Substitutions in a nanobody against a Psychrosphaera HPt domain

The site on this HPt domain-containing protein from Psychrosphaera posed a problem of mixed chemistry. Its largely helical surface set methionines and other nonpolar side chains beside acidic ones, so a binder had to cover greasy patches without leaving buried carboxylates short of partners. All structures and binding outcomes here were computed, and none was measured experimentally.

Target sequence: MKNTFCVDDLIMNFEGLPEVMLIDALESYCSEAQVYITELRSADLETSVRHAHSVKTMSKMVGARFMATICEEFEKTEGSGKVKKEHILAHWPEVKIEIETYVASLKY

Starting binder, a 114-residue nanobody: QVQLVETGGGLVQPGGSLRLSCTASGFTLGFAVWTWYRQAPGKQRELVAVISFTGRNINYTDSVRGRFTISRDNTKNMVYLQMNSLKPEDTAVYYCNVVGLDSWGQGTQVTVSS

In silico complex, binder last:
Amino acid sequence: MKNTFCVDDLIMNFEGLPEVMLIDALESYCSEAQVYITELRSADLETSVRHAHSVKTMSKMVGARFMATICEEFEKTEGSGKVKKEHILAHWPEVKIEIETYVASLKY
Amino acid sequence: QVQLVETGGGLVQPGGSLRLSCTASGFTLGFAVWTWYRQAPGKQRELVAVISFTGRNINYTDSVRGRFTISRDNTKNMVYLQMNSLKPEDTAVYYCNVVGLDSWGQGTQVTVSS
Repeated sequence: MKNTFCVDDLIMNFEGLPEVMLIDALESYCSEAQVYITELRSADLETSVRHAHSVKTMSKMVGARFMATICEEFEKTEGSGKVKKEHILAHWPEVKIEIETYVASLKY
Repeated sequence: QVQLVETGGGLVQPGGSLRLSCTASGFTLGFAVWTWYRQAPGKQRELVAVISFTGRNINYTDSVRGRFTISRDNTKNMVYLQMNSLKPEDTAVYYCNVVGLDSWGQGTQVTVSS
């Protein structure tokens, strides 16, 4: 079972902050990480490593634990390990949908 | 390893101004939610200001609203807290931080006293 999105991490990271900051971070994650994911499809290795670093950092902030883990492994091994950029690409739709669903639940 | 460095504190008279600066080595500011906290002697650390990931949302604790301004400059890798109309109750050690980061810098002392 994949741990796509950890709400407990998100809540801990934003503890004591106004809810608007948490919502903005989640929405910004979905839009900004999408840019890196889209570029990742055709990027060379050096650029792919830098993009994985960026997606990792954003993922840790919002509690996207599995995305952060696979991006970190890809970055650390520079794609020579078990995690390939295709794993990052394949996982992105799952984590995006879970986060968007969570944001919708906060607005109702 | 991320290191946070706060500077710009000092001793000022009531009504004075200070500008605090924050740098984070090993971190790209454009991907962070930045905070300023303060801790007065014998009190718990309290949030002062927060600026969102995109910079579109900014919030302040009520006691500083209208007097303090948080800002960021990604080209200089800096986050600032402009503090105007300082009061004795603003006396504290001020810390910057990033949401999701579990370590703190040493802070910078602000003392407002006549």

Residues were numbered sequentially along each chain, without an antibody numbering scheme. Each variant was made from the best design up to that point, called the reference, and compared with it.

Variant 1. V99Y replaced a valine in the binder's CDR3 that packed against target N13 and F14. Binding-wise, the variant was predicted to be severely impaired. No reliable bound arrangement emerged, perhaps because a long aromatic side chain could not fit the space occupied by a compact, branched one.

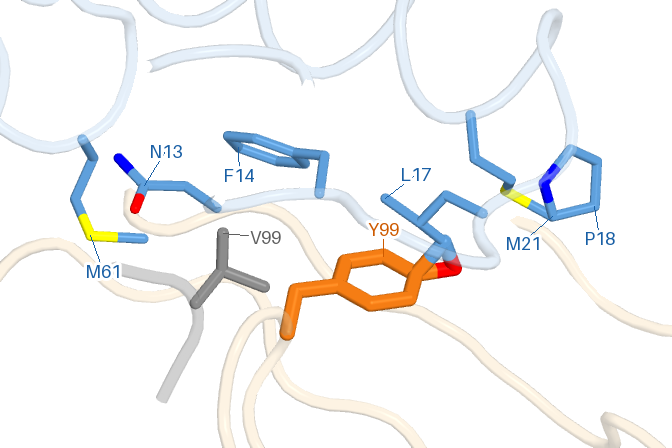
V99Y near target N13, F14 and L17, with the old side chain in gray, the new one in orange and target residues in blue. Throughout, dashed lines are the polar contacts of just the one model drawn; the text counts only contacts that most of the models share.

Variant 2. G100S added a side chain to a CDR3 glycine that only grazed target N13. Engineered into the reference, the substitution preserved predicted binding and was not carried forward. The serine lay against target N13 and M61, and binder F31 reached target Y29. There seemed to be room for a small side chain, but little to gain from it.

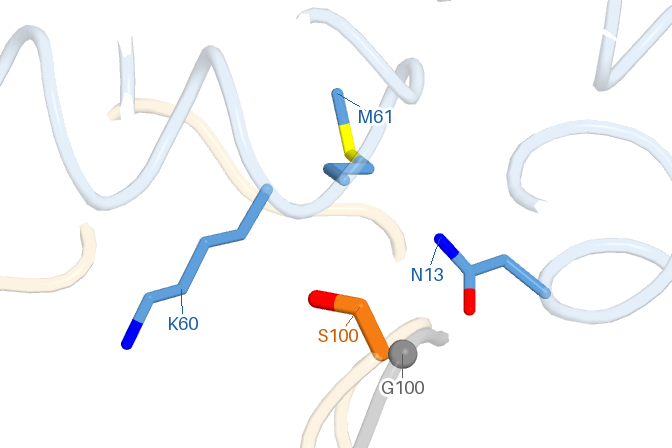
G100S with target N13, K60 and M61.

Variant 3. F53Q replaced a CDR2 phenylalanine resting on target S28 and E32, while V99S replaced the valine against target N13 and F14. According to the prediction, this variant bound far worse than the reference. The model could not place it with confidence. Both substitutions removed nonpolar surface, and either could have been responsible.

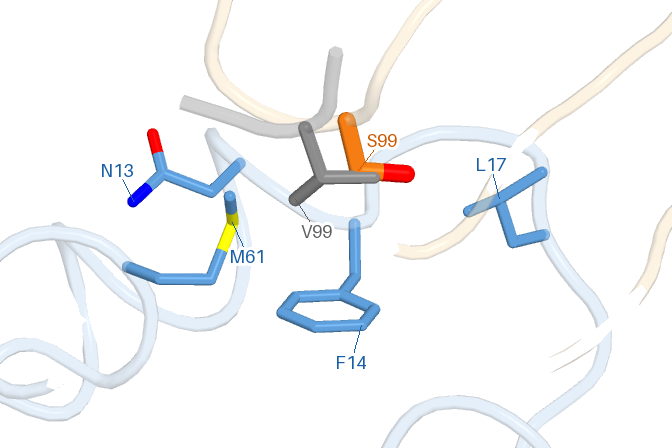
V99S with target N13, F14, L17 and M61.

Variant 4. I58P changed a CDR2 isoleucine that made only glancing contact with target M21. Computed binding placed the variant below the reference. The proline had no consistent target contact, and neighbouring binder N57 lost its packing on target M21. Proline restricts the backbone and lacks an amide hydrogen, so it may have distorted this stretch of CDR2.

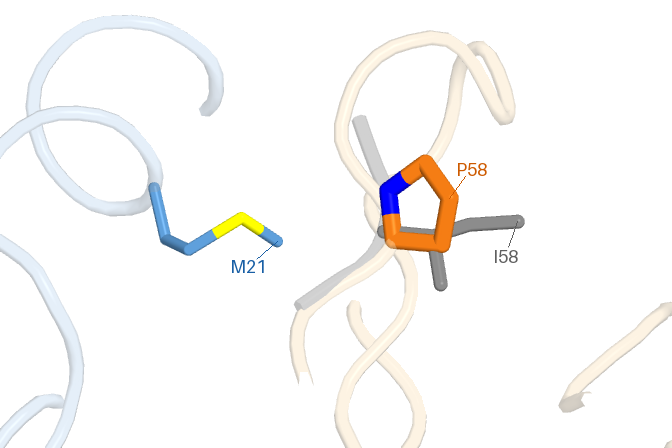
I58P with target M21.

Variant 5. V99L lengthened the binder side chain on target N13 and F14 by one carbon. The change was predicted to hurt binding badly, leaving no dependable model of the complex. Since leucine is also hydrophobic, this result and the one for tyrosine suggested that valine's small size and branching close to the backbone mattered.

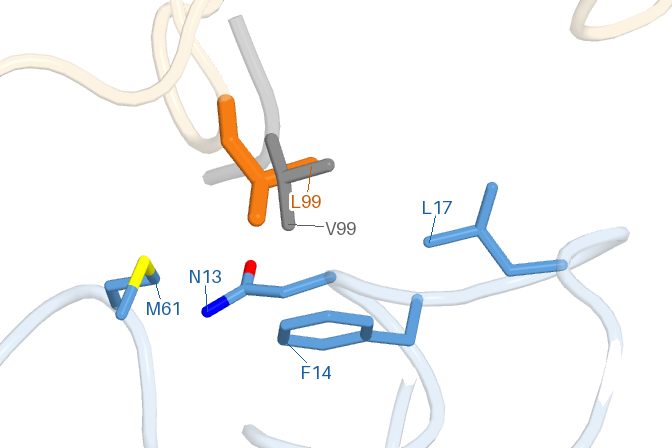
V99L with target N13, F14, L17 and M61.

Variant 6. V50M and F53M put methionines into CDR2, where the valine had touched target L17 and M21 and the phenylalanine target S28 and E32. Their predicted effect on binding, judged against the reference, was a reduction. Both kept those partners, with binder M50 adding target P18 and binder M53 adding target M58 and M61. Binder F27 reached target H53, while binder N59 lost target P18. The wider contacts did not explain the result, though ordering flexible methionines may have carried a cost.

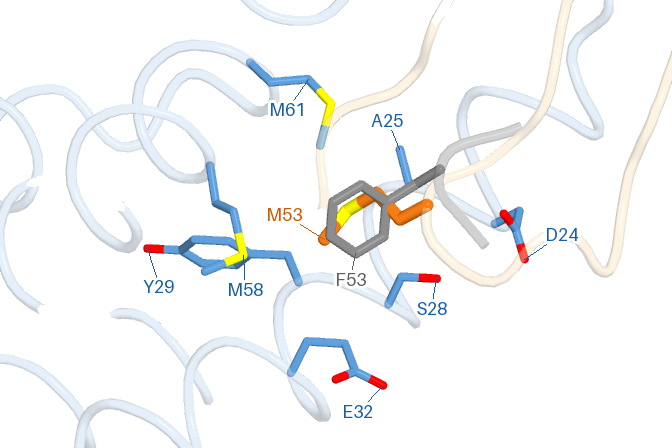
F53M with target S28, E32, M58 and M61.

Variant 7. S52D and N57R changed CDR2 residues that both hydrogen-bonded to target D24, the asparagine also lying on target M21. In binding terms, the variant was predicted to be essentially unchanged, and the reference stayed. Binder R57 packed on target V20 and D24 and formed a salt bridge with the latter, but binder D52 brought a like charge close to that same carboxylate. Binder V33 also lost target F14. Attraction and repulsion may have cancelled.

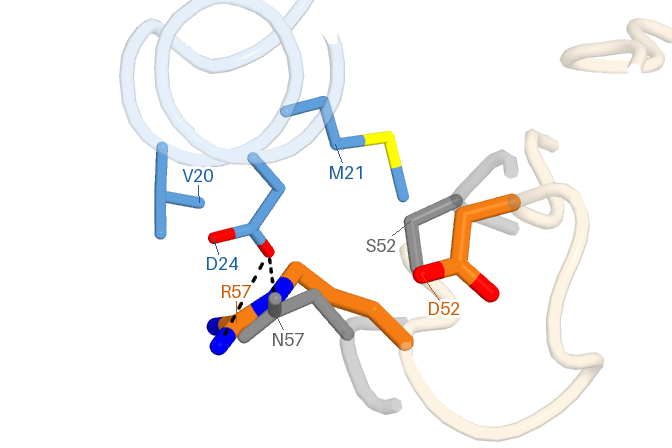
N57R and S52D with target V20, M21 and D24.

Variant 8. S52R replaced the serine bonded to target D24, and G100D replaced the glycine at the edge of target N13. Introduced into the reference, the pair greatly loosened predicted binding. No credible complex was obtained. Arginine could in principle pair with the target aspartate, but it may have been too bulky here, or the new CDR3 charge may have been poorly accommodated.

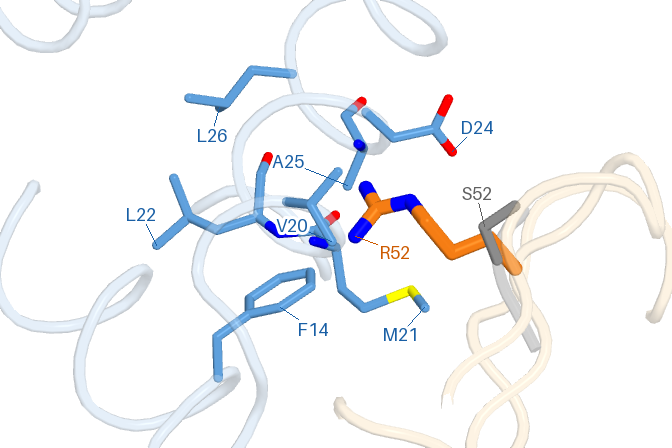
S52R, with the variant laid onto the earlier design's pose, near target M21, D24 and A25.

Variant 9. V33N and T35A altered CDR1, where the valine packed on target F14 and M61 and the threonine brushed target L17. The prediction had this variant binding much more weakly than the reference, with no well-defined position on the target. An amide facing nonpolar side chains was a plausible cause, although the loss of the threonine could also have contributed.

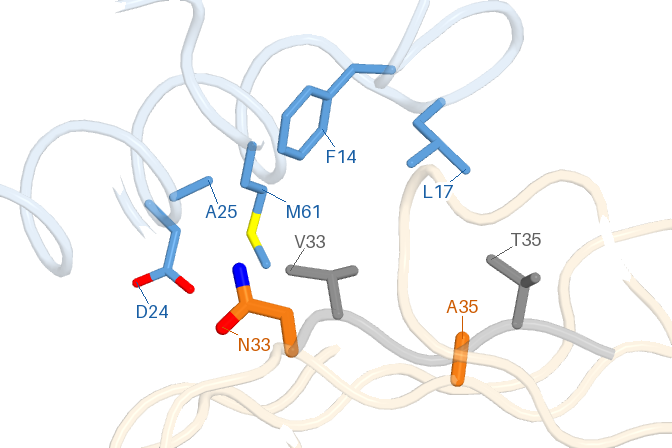
V33N and T35A with target F14, L17 and M61.

Variant 10. S52G removed the binder hydroxyl that hydrogen-bonded to target D24. The calculation placed the variant about level with the reference, which was retained. The glycine only skimmed target M21 and D24, while binder F53 gained target M61. The serine's hydrogen bond therefore appeared dispensable, or was offset by the adjacent packing.

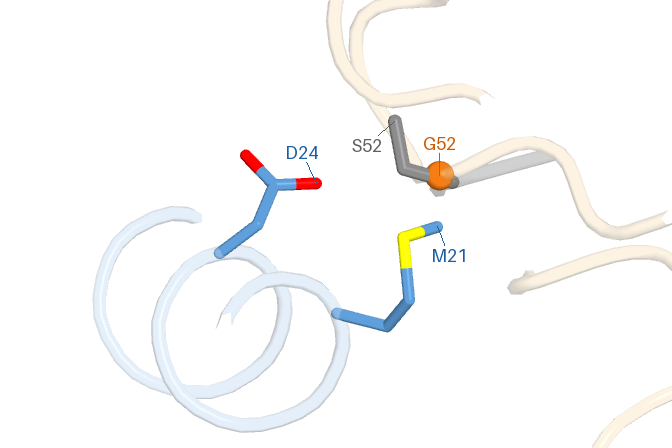
S52G with target M21 and D24.

Variant 11. N57F replaced the asparagine that touched target M21 and bonded to target D24, and G100P replaced the glycine beside target N13. These changes were predicted to hurt binding greatly, and the binder's placement became uncertain. A ring with no hydrogen-bond donor may have suited the target carboxylate poorly, or proline may have bent CDR3 next to the sensitive V99.

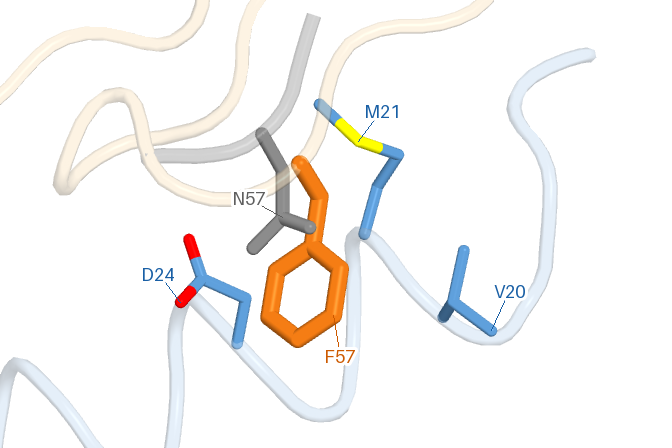
N57F with target V20, M21 and D24.

Variant 12. V33K and V99Y replaced the binder valines flanking target F14, which also touched target M61 and N13 respectively. The computed effect on binding was a large reduction, with no trustworthy bound structure. V99Y had done as much alone, so little could be learned about the lysine.

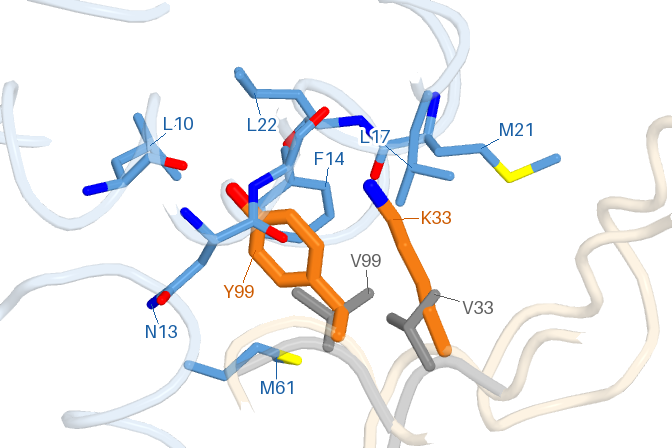
V99Y and V33K, with the variant laid onto the earlier design's pose, near target N13, F14 and M61.

Variant 13. A32G removed a methyl group from a CDR1 residue with no persistent target contact. For binding, the variant was predicted to be improved, and it became the reference. The glycine made no steady contact either, but CDR2 gained several: binder S52 packed on target D24, binder T54 hydrogen-bonded to it, and binder F53 reached target M61. The benefit was probably indirect, with the extra room or backbone freedom letting the loops settle differently.

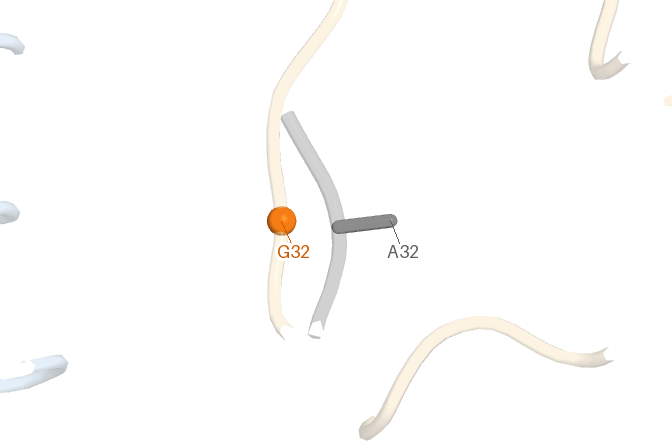
A32G, with no target residue close enough to be drawn.

Variant 14. G26V and V33L enlarged CDR1 residues, a glycine whose backbone hydrogen-bonded to target H53 and a valine on target F14. Built into the new reference, they loosened predicted binding. Binder V26 lost the bond, while binder L33 touched target F14, M21 and A25, and binder F31 gained target S28, Y29 and M61. However, binder F53 left target E32 and M61, and binder T54 lost its bond to target D24. Added bulk in CDR1 may have displaced CDR2.

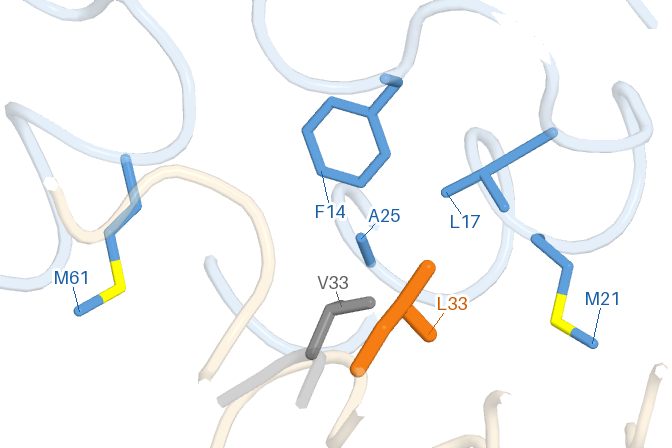
V33L with target F14, M21 and A25.

Variant 15. F53H and N57D changed CDR2. The phenylalanine had packed on target S28, E32 and M61, with its backbone bonded to target D24, and the asparagine had rested on target V20 and M21. According to the model, the variant bound better than the reference, which it replaced. Binder H53 gave up target M61 but kept the other contacts and added a hydrogen bond to target E32, while binder D57 kept the asparagine's partners. Binder F27 gained target M61, and binder F31 gained target S28 and Y29. A ring able to donate to the glutamate was a likely benefit, though neither substitution was tested alone.

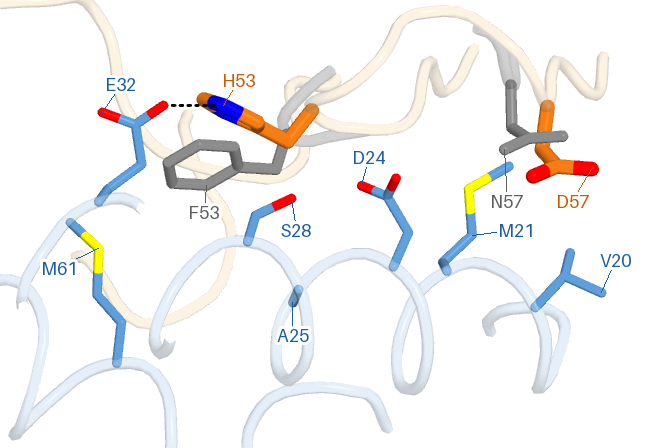
F53H and N57D with target V20, M21, D24, S28 and E32.

Variant 16. S52H replaced the serine packed against target D24, and V99S replaced the valine that by then touched target N13, F14 and L17. Predicted binding fell far below that of the reference, and no convincing complex was found. This matched the earlier variant containing V99S, but crowding by the histidine remained an alternative explanation.

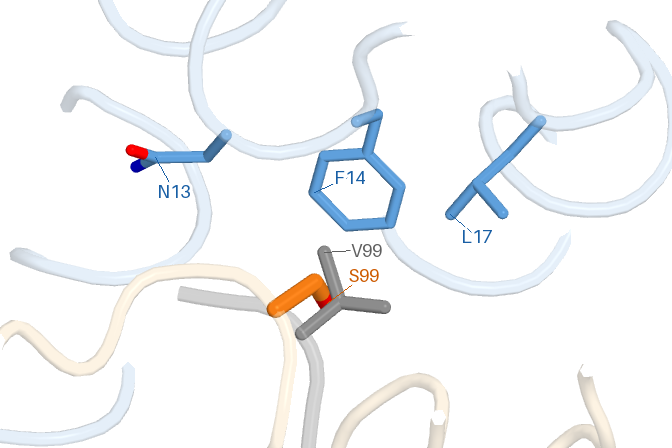
V99S with target N13, F14 and L17.

Variant 17. T28G and F31Y changed CDR1, where the threonine lightly touched target Y36 and S54 and the phenylalanine packed among target S28, Y29, E32, M58 and M61. The changes were predicted to help binding, and this variant became the reference. Binder G28 had no lasting target contact. Binder Y31 kept the ring's packing and added a hydrogen bond to the backbone of target A25. That anchor plausibly explained the gain, although a contribution from the glycine could not be excluded.

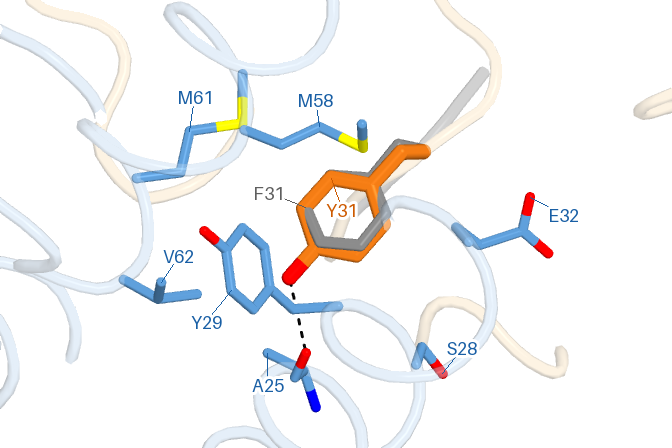
F31Y with target A25, S28, Y29, E32, M58 and M61.

Variant 18. V33H replaced the CDR1 valine, then on target F14, M21 and A25, and N59V replaced a CDR2 asparagine on target P18. Judged against the reference, the predicted effect was weaker binding. Binder H33 added target D24 and a hydrogen bond to the backbone of target M21. Binder V59 also reached that methionine, and the backbone of binder Q1 bonded to target H53. However, binder S52 shifted from target D24 to M21, and binder H53 and T54 lost their backbone bonds to target D24. The larger residue at binder position 33 may have pushed CDR2 off the aspartate.

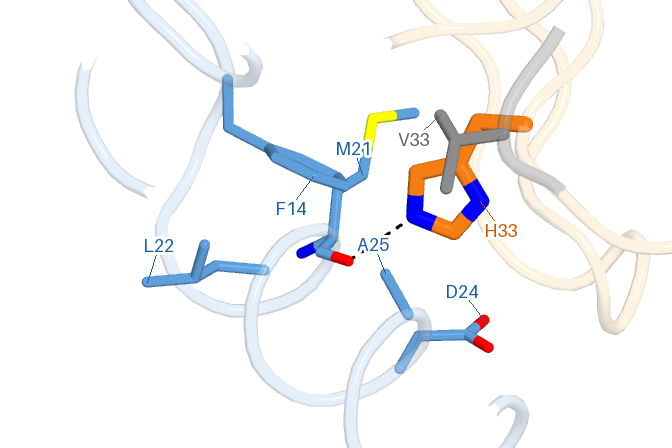
V33H with target F14, M21, D24 and A25.

The best design overall was variant 17, carrying T28G, F31Y, A32G, F53H and N57D. It was predicted to bind far better than the starting nanobody, with a confidently modelled interface.

Final sequence: QVQLVETGGGLVQPGGSLRLSCTASGFGLGYGVWTWYRQAPGKQRELVAVISHTGRDINYTDSVRGRFTISRDNTKNMVYLQMNSLKPEDTAVYYCNVVGLDSWGQGTQVTVSS

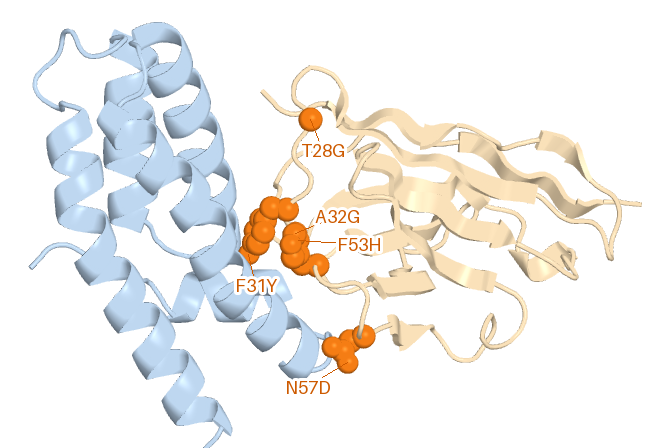
The final complex, with the target in pale blue, the binder in pale orange and side chains differing from the start as orange spheres.

The predictions favored compact hydrophobic side chains against the target's nonpolar patch. Binder V99 covered target N13, F14 and L17, and binder V33 covered target F14, M21 and A25. Every variant that replaced either valine fared worse, although only position 99 was tested alone. Binder V50 added packing on target M21, as V98 and L101 did on target M61.

Toward the target's acidic residues, the predictions favored rings that could also hydrogen-bond: tyrosine at binder position 31, reaching the backbone of target A25, and histidine at binder position 53, paired with target E32. Target D24 was held by the backbone of binder H53 and by both the backbone and side chain of binder T54, with glycine at binder position 32 apparently helping indirectly.

The models argued against proline at binder position 58 and, less certainly, against bulky residues at binder position 52 or methionines at 50 and 53 together. Extra contacts brought no predicted gain when they came at the expense of CDR2's hydrogen bonds to target D24.